Q: What are the target and the starting design, and how do they sit together?

A: The target is a sulfurtransferase from Gammaproteobacteria: MTAPFWDLARLDRSRFDPGLFDPEGFLRDPGLWTPALADEMARCLDLNTGAGLSPAHREVLAGCRDFYSRYQRMPTTRAFVKHLGQTLGEPHGSSAALMALFPDTPMRLVALCAGLPKPPNCF

The starting design is a 72-residue minibinder: SRDEEIRREIRRVAPDDPELRRQLERYAFRRMARYAERIRSDRQFRRILRRIVRRYLRNYRKMLALDEGSAQ

Modelled complex:
């Protein structure tokens, strides 16, 4: 049974070209990411029970884009949690806190909203 | 009711962790609402609910293990 939260059919095609995304929903070109794209992905994913991106969510997305910019690759989940702890401090270095913001498959959701490639070994 | 079944399953799987129960309730209620129009029977409802809850817990435990793995 597949997770039905993200589907290209949910995308607002008047604002976003579906061709920008691969079949799994990841943005093909990270350079085309905008905060508006992040908001649209959060809406399509029904993130935060429909309330969208909180300031805490935005800090996590910025942290992932920072990691990607610095290292030219996506982190593993372990590396990302460590990175958040080092750059944002408590409570961001907690795997449980990340799961609370991006439930079930946190690295996948972060990458989708941050307009970044699919993470290695993601969940 | 179906809401009571969701809460009962969550209490069953997370009896000693109120914070996990709160997070799992928020997630499960939203997920089951997204399936609502496609669920045709109580048997199907319970099957989907158990799968959603089990997957969430598996991933949650993996996340906690990452915090503990740092201490090796």
């Amino acid at each position: 049974m597949t997770a039905p939260f993200w589907d290209l059919a949910r995308l607002d095609r008047s604002r976003f070209d579906p061709g920008l995304f691969d079949p799994e929903g990841f943005l093909r070109d990270p350079g085309l990411w905008t905060p508006a794209l992040a908001d649209e992905m959060a809406r399509c994913l029904d993130l935060n029970t429909g309330a969208g991106l909180s300031p805490a969510h935005r800090e996590v997305l910025a942290g992932c884009r920072d990691f990607y910019s610095r290292y030219q690759r996506m982190p593993t989940t372990r590396a990302f949690v460590k990175h958040l702890g080092q750059t944002l401090g408590e409570p961001h270095g907690s795997s449980a806190a990340l799961m609370a913001l991006f439930p079930d498959t946190p690295m996948r959701l972060v990458a989708l909203c941050a307009g970044l490639p699919k993470p290695p070994n993601c969940f | 009711s179906r809401d009571e079944e969701i809460r009962r399953e969550i209490r069953r799987v997370a009896p000693d962790d109120p914070e996990l129960r709160r997070q799992l309730e928020r997630y499960a209620f939203r997920r089951m609402a997204r399936y609502a129009e496609r669920i045709r029977s109580d048997r199907q409802f319970r099957r989907i609910l158990r799968r959603i809850v089990r997957r969430y817990l598996r991933n949650y435990r993996k996340m906690l293990a990452l915090d503990e793995g740092s201490a090796q």

Every structure here is computed, and every effect reflects a model's assessment of the interface, not a measurement. The binder's second helix lies against the target's Phe5, Asp46, Thr49 and Pro103, and its third runs past Met99, Phe123, Ser95 and Thr77. Both reach the target's Asp104. Each trial is compared with the current lead, initially this design.

Q: What happens on changing the binder's tyrosine 56 to leucine?

A: Predicted binding is much weaker. Tyr56, in the third helix, rests against the target's Met99, Pro103 and Asp104. With leucine, no reliable binding arrangement emerges, suggesting that a smaller aliphatic group cannot replace the broad ring.

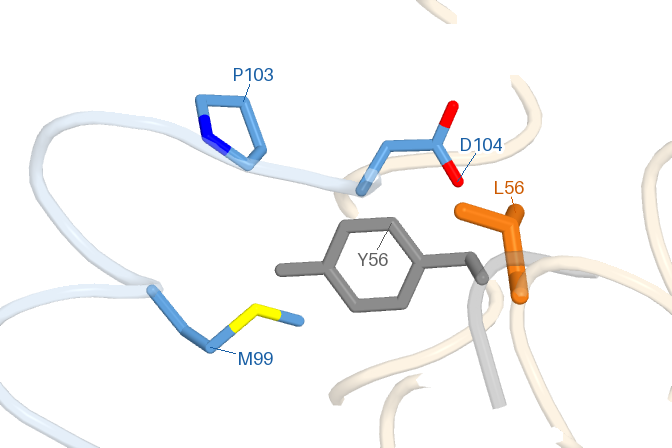
Tyrosine 56 to leucine beside target Met99, Pro103 and Asp104, with the old side chain gray, the new one orange and target residues blue. The close-ups each come from a single predicted structure, whose polar contacts are dashed; the text goes by what most predictions agree on, which may be fewer bonds.

Q: And arginine 31 to methionine with arginine 51 to isoleucine?

A: The pair is predicted to be deleterious. Arg31, in the second helix, lies against the target's Phe5, while Arg51, in the third, grazes its Met1. Neither replacement keeps a stable contact, and the binder's Arg26 loses the target's Thr49. Either mutation could be responsible.

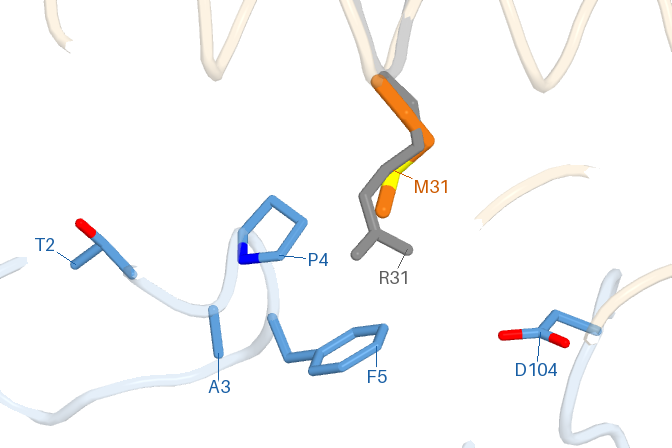
Arginine 31 to methionine near target Pro4 and Phe5.

Q: What about glutamine 44 to glutamate?

A: This is expected to enhance affinity, and it becomes the current lead. Neither residue at this third-helix position touches the target consistently, and the binder's Met63 even loses contact with the target's Met99. The contacts do not explain the gain.

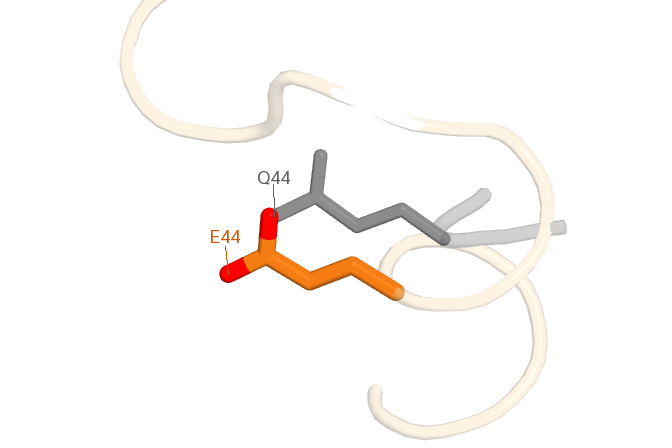
Glutamine 44 to glutamate, with no target residue close enough to show.

Q: With Glu44 in place, how does asparagine 59 to histidine fare alongside methionine 63 to histidine?

A: It is predicted to be severely damaging. In the third helix, Asn59 hydrogen-bonds to the side chain and backbone of the target's Asp104, while Met63 nestles among its Thr77, Ser95, Leu98, Pro106 and Phe123. The variant has no dependable placement. Rigid, polar rings may suit neither site, though their effects cannot be separated.

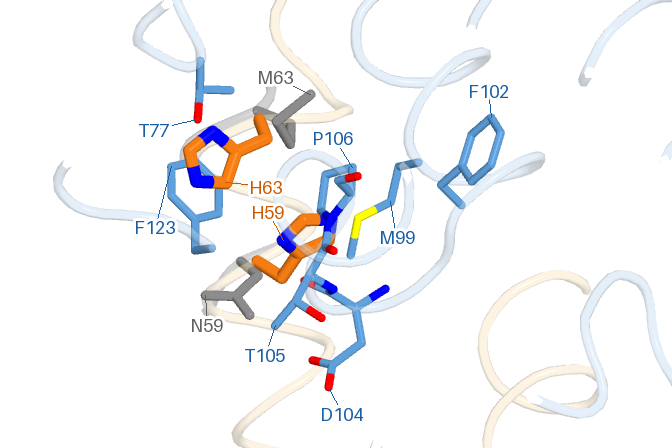
Asparagine 59 and methionine 63 to histidine, overlaid on the earlier pose, near target Thr77, Asp104, Pro106 and Phe123.

Q: Glutamine 23 to phenylalanine, together with leucine 66 to isoleucine?

A: Predicted binding is weaker. Gln23, in the second helix, hydrogen-bonds to the target's Ala96 backbone and touches Ala100; phenylalanine cannot make that bond and leans on Pro103 instead. In the third helix, Ile66 keeps leucine's contacts with the target's Thr77 and Arg78 and adds Ser95. The missing bond is a plausible but unproven cause.

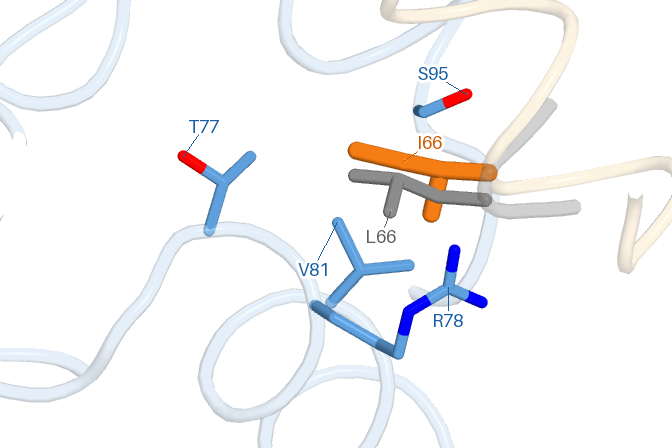
Leucine 66 to isoleucine beside target Thr77, Arg78, Val81 and Ser95.

Q: What does arginine 51 to tyrosine do?

A: It is expected to reduce affinity. In the current lead, Arg51 touches the target's Met1 and hydrogen-bonds to its backbone. Tyrosine rests on Thr2 instead, and the binder's Gln23 loses its backbone bond too. Those losses may outweigh a new salt bridge from the binder's Arg34 to the target's Asp46.

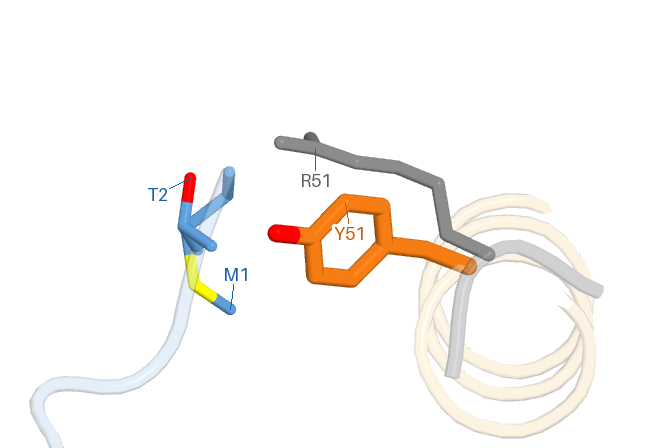
Arginine 51 to tyrosine near target Met1 and Thr2.

Q: How about tyrosine 27 to arginine with leucine 64 to glutamine?

A: Together they are predicted to be highly deleterious. Tyr27, in the second helix, covers the target's Pro103 and hydrogen-bonds to Asp104; Leu64, in the third, only brushes Ser95 and Ala96. The model cannot place the variant with confidence. Losing the ring seems the likelier cause, but neither mutation appears alone.

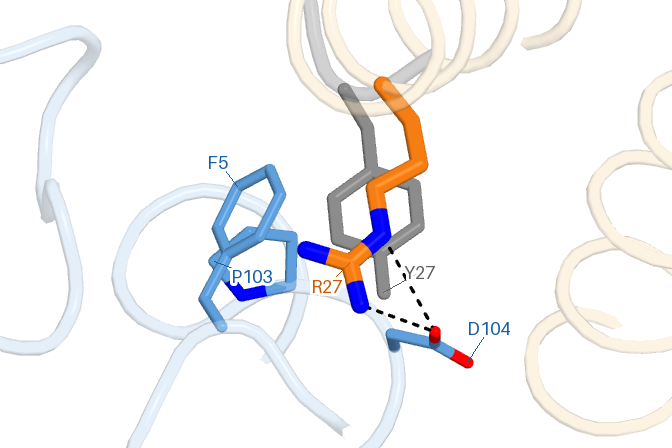
Tyrosine 27 to arginine near target Phe5, Pro103 and Asp104.

Q: And tyrosine 56 to phenylalanine?

A: Predicted binding falls sharply. The ring still meets the target's Met99 and Asp104 but leaves Pro103, and the binder's Gln23 and Arg30 lose hydrogen bonds to the target backbone. Taken with the leucine result, this suggests the site needs the whole tyrosine, although its hydroxyl shows no hydrogen bond to the target.

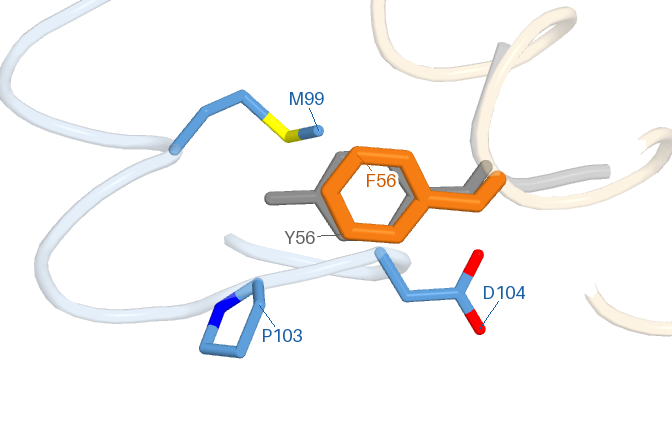
Tyrosine 56 to phenylalanine beside target Met99, Pro103 and Asp104.

Q: What follows from tyrosine 60 to aspartate plus aspartate 67 to glutamate?

A: A large reduction in affinity is expected. Along the third helix, Tyr60 lies on the target's Met99, and Asp67 hydrogen-bonds to the side chain and backbone of its Ser95. No convincing complex remains. A charge facing methionine could be costly, as could a longer acid overshooting the serine.

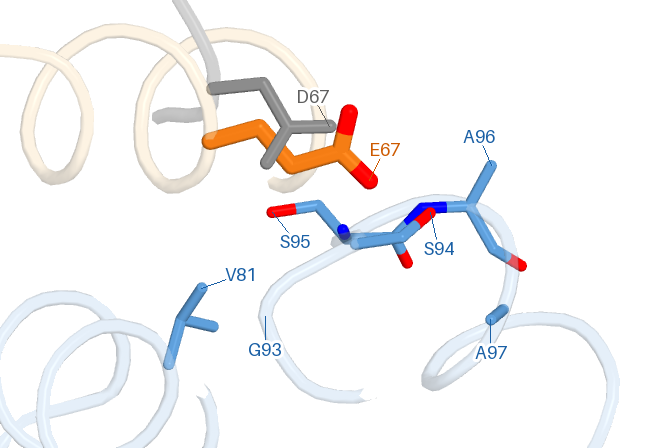
Aspartate 67 to glutamate, overlaid on the earlier pose, near target Ser94, Ser95 and Ala96.

Q: Tyrosine 35 to phenylalanine, with glutamine 72 to asparagine?

A: The pair is predicted to be advantageous and joins the current lead. Tyr35, in the second helix, touches the target's Met1 and Ala3, whereas Phe35 has no lasting contact, nor does either residue at the binder's tail position 72. The gain may be indirect: the binder's Arg34 forms a salt bridge with the target's Asp46, and Met63 regains the target's Met99.

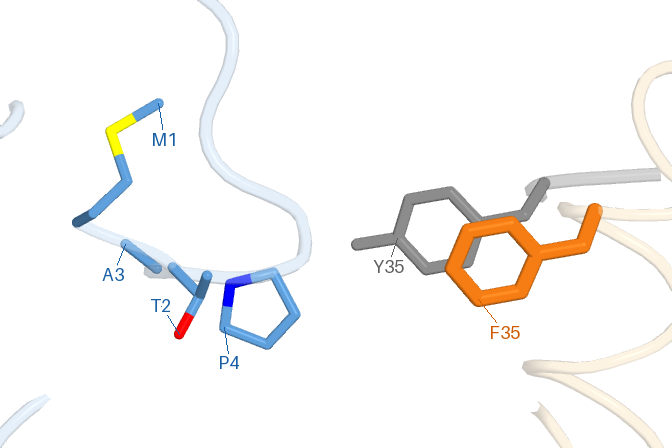
Tyrosine 35 to phenylalanine near target Met1, Ala3 and Pro4.

Q: What about leucine 66 to aspartate?

A: It is predicted to be very damaging. Leucine sits against the target's Thr77 and Arg78, while aspartate only skims Arg78. Despite that nearby positive charge, the site appears to prefer nonpolar packing.

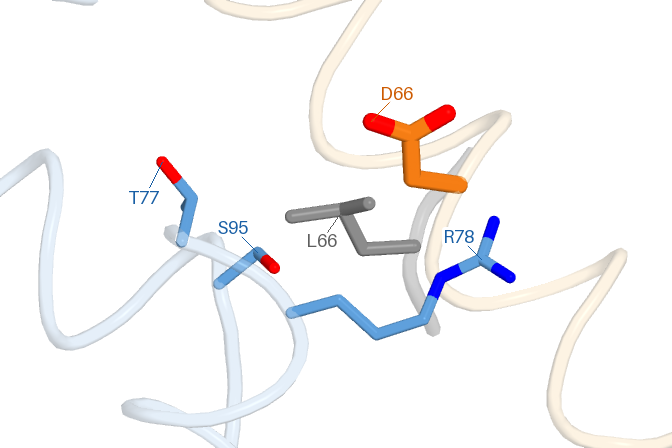
Leucine 66 to aspartate near target Thr77, Arg78 and Ser95.

Q: And lysine 62 to arginine with leucine 66 to valine?

A: Predicted binding is stronger, so both are carried forward. Arg62, in the third helix, lies on the target's Phe123 as lysine does. Val66 keeps the target's Thr77 and Arg78 and adds Val81. A compact hydrophobic group may fit more snugly, and arginine's flat end may suit the aromatic ring, but neither earns sole credit.

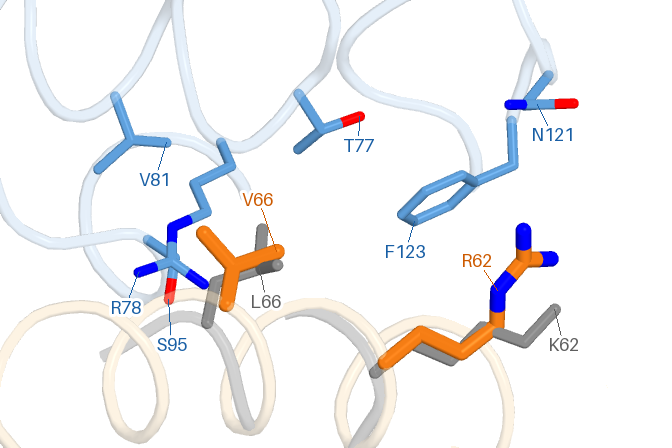
Lysine 62 to arginine and leucine 66 to valine beside target Thr77, Arg78, Val81 and Phe123.

Q: How does arginine 26 to threonine fare with arginine 62 to serine?

A: The combination is predicted to be deleterious. From the second helix, Arg26 hydrogen-bonds to the target's Asn48 and Thr49; threonine scarcely reaches Thr49. Ser62 still touches the target's Phe123, so the lost bonds are the more visible explanation, though both mutations may contribute.

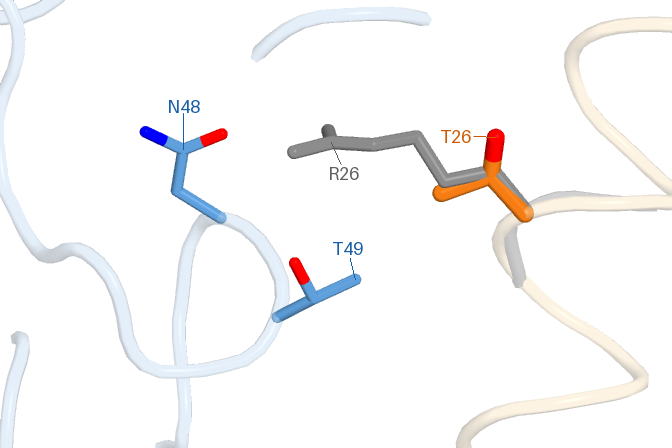
Arginine 26 to threonine near target Asn48 and Thr49.

Q: What does arginine 51 to tyrosine do in the current lead?

A: Here it is predicted to be neutral, and the lead keeps arginine. Arg51 now only grazes the target's Met1, while tyrosine rests on Met1 and Thr2. Unlike before, there is no hydrogen bond to lose, which may explain the difference.

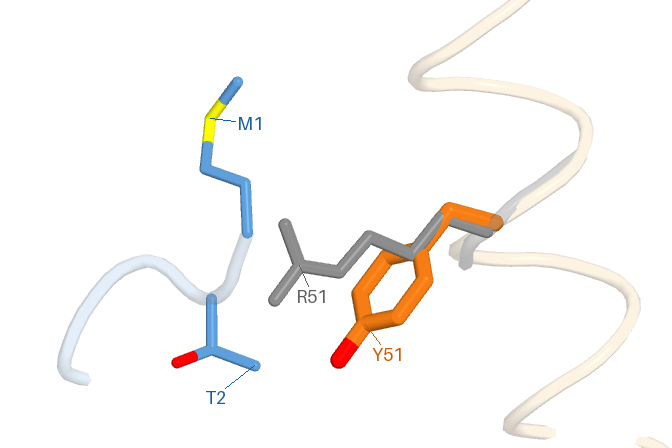
Arginine 51 to tyrosine beside target Met1 and Thr2.

Q: Glutamine 23 to aspartate, with arginine 51 to serine?

A: Predicted binding is far weaker, and the binder's placement becomes uncertain. Arg51 has little contact to give up, but Gln23 bonds to the target's Ala96 backbone and touches Ala100. A shorter, charged aspartate plausibly cannot fill that role, although serine may share the blame.

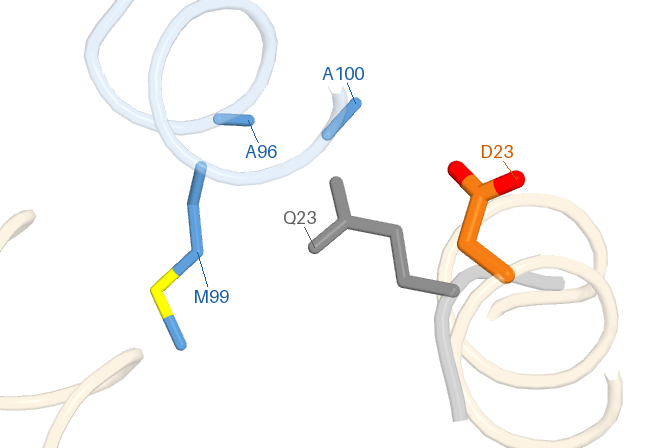
Glutamine 23 to aspartate, overlaid on the earlier pose, near target Ala96, Met99 and Ala100.

Q: And arginine 31 to glutamine with arginine 38 to glutamine?

A: These second-helix mutations are expected to reduce affinity greatly. Gln31 loses arginine's contact with the target's Phe5, and position 38 makes no stable contact either way. The binder's Gln23 and Arg26 also lose bonds to the target backbone. As with methionine at 31, losing Phe5 may matter, but each result involves a second mutation.

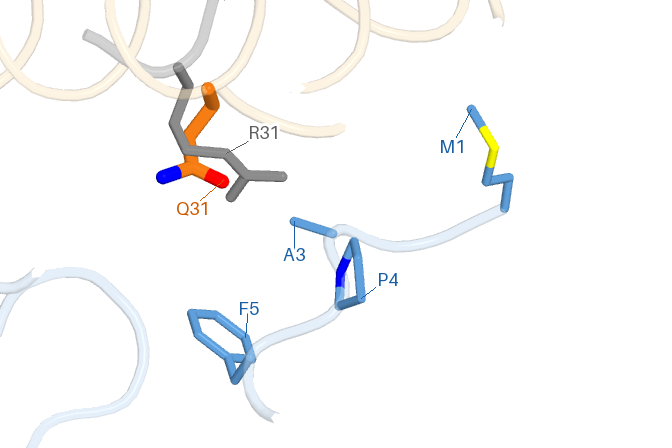
Arginine 31 to glutamine near target Pro4 and Phe5.

Q: Which design comes out best overall?

A: The one carrying Phe35, Glu44, Arg62, Val66 and Asn72, with a confidently modelled interface and much stronger predicted binding than the start: SRDEEIRREIRRVAPDDPELRRQLERYAFRRMARFAERIRSDREFRRILRRIVRRYLRNYRRMLAVDEGSAN

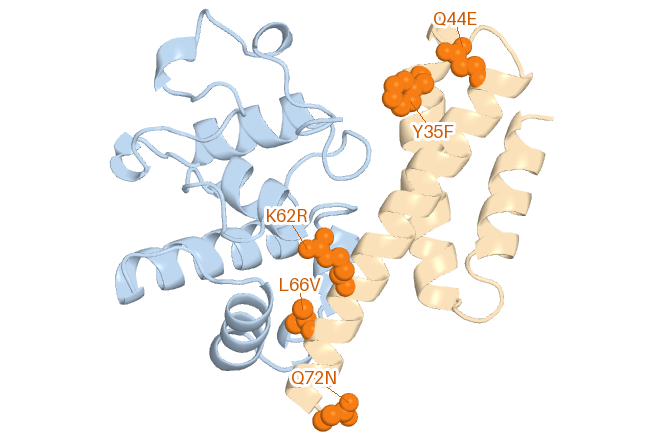
The final complex, with the target pale blue, the binder pale orange and side chains that differ from the start as orange spheres.

Q: What does this target want from a binder?

A: The predictions favor tyrosines at binder positions 27, 56 and 60 over the target's Met99, Pro103 and Asp104, with the clearest evidence at 56. They favor flexible, nonpolar Met63 near the target's Leu98 and Pro106, and compact Val66 against its Thr77 and Val81.

Around these, the preferred design pairs polar binder residues with target partners: Gln23 with Ala96, Arg26 with Asn48 and Thr49, Arg30 and Arg34 with Asp46, Arg55 and Asn59 with Asp104, and Asp67 with Ser95. Arg31 and Arg62 lie against the target's Phe5 and Phe123. Many of these preferences rest on paired mutations or on contacts alone.

The predictions argue against trimming Tyr56, even by its hydroxyl, placing an acid at 66, or shortening side chains that reach for hydrogen bonds.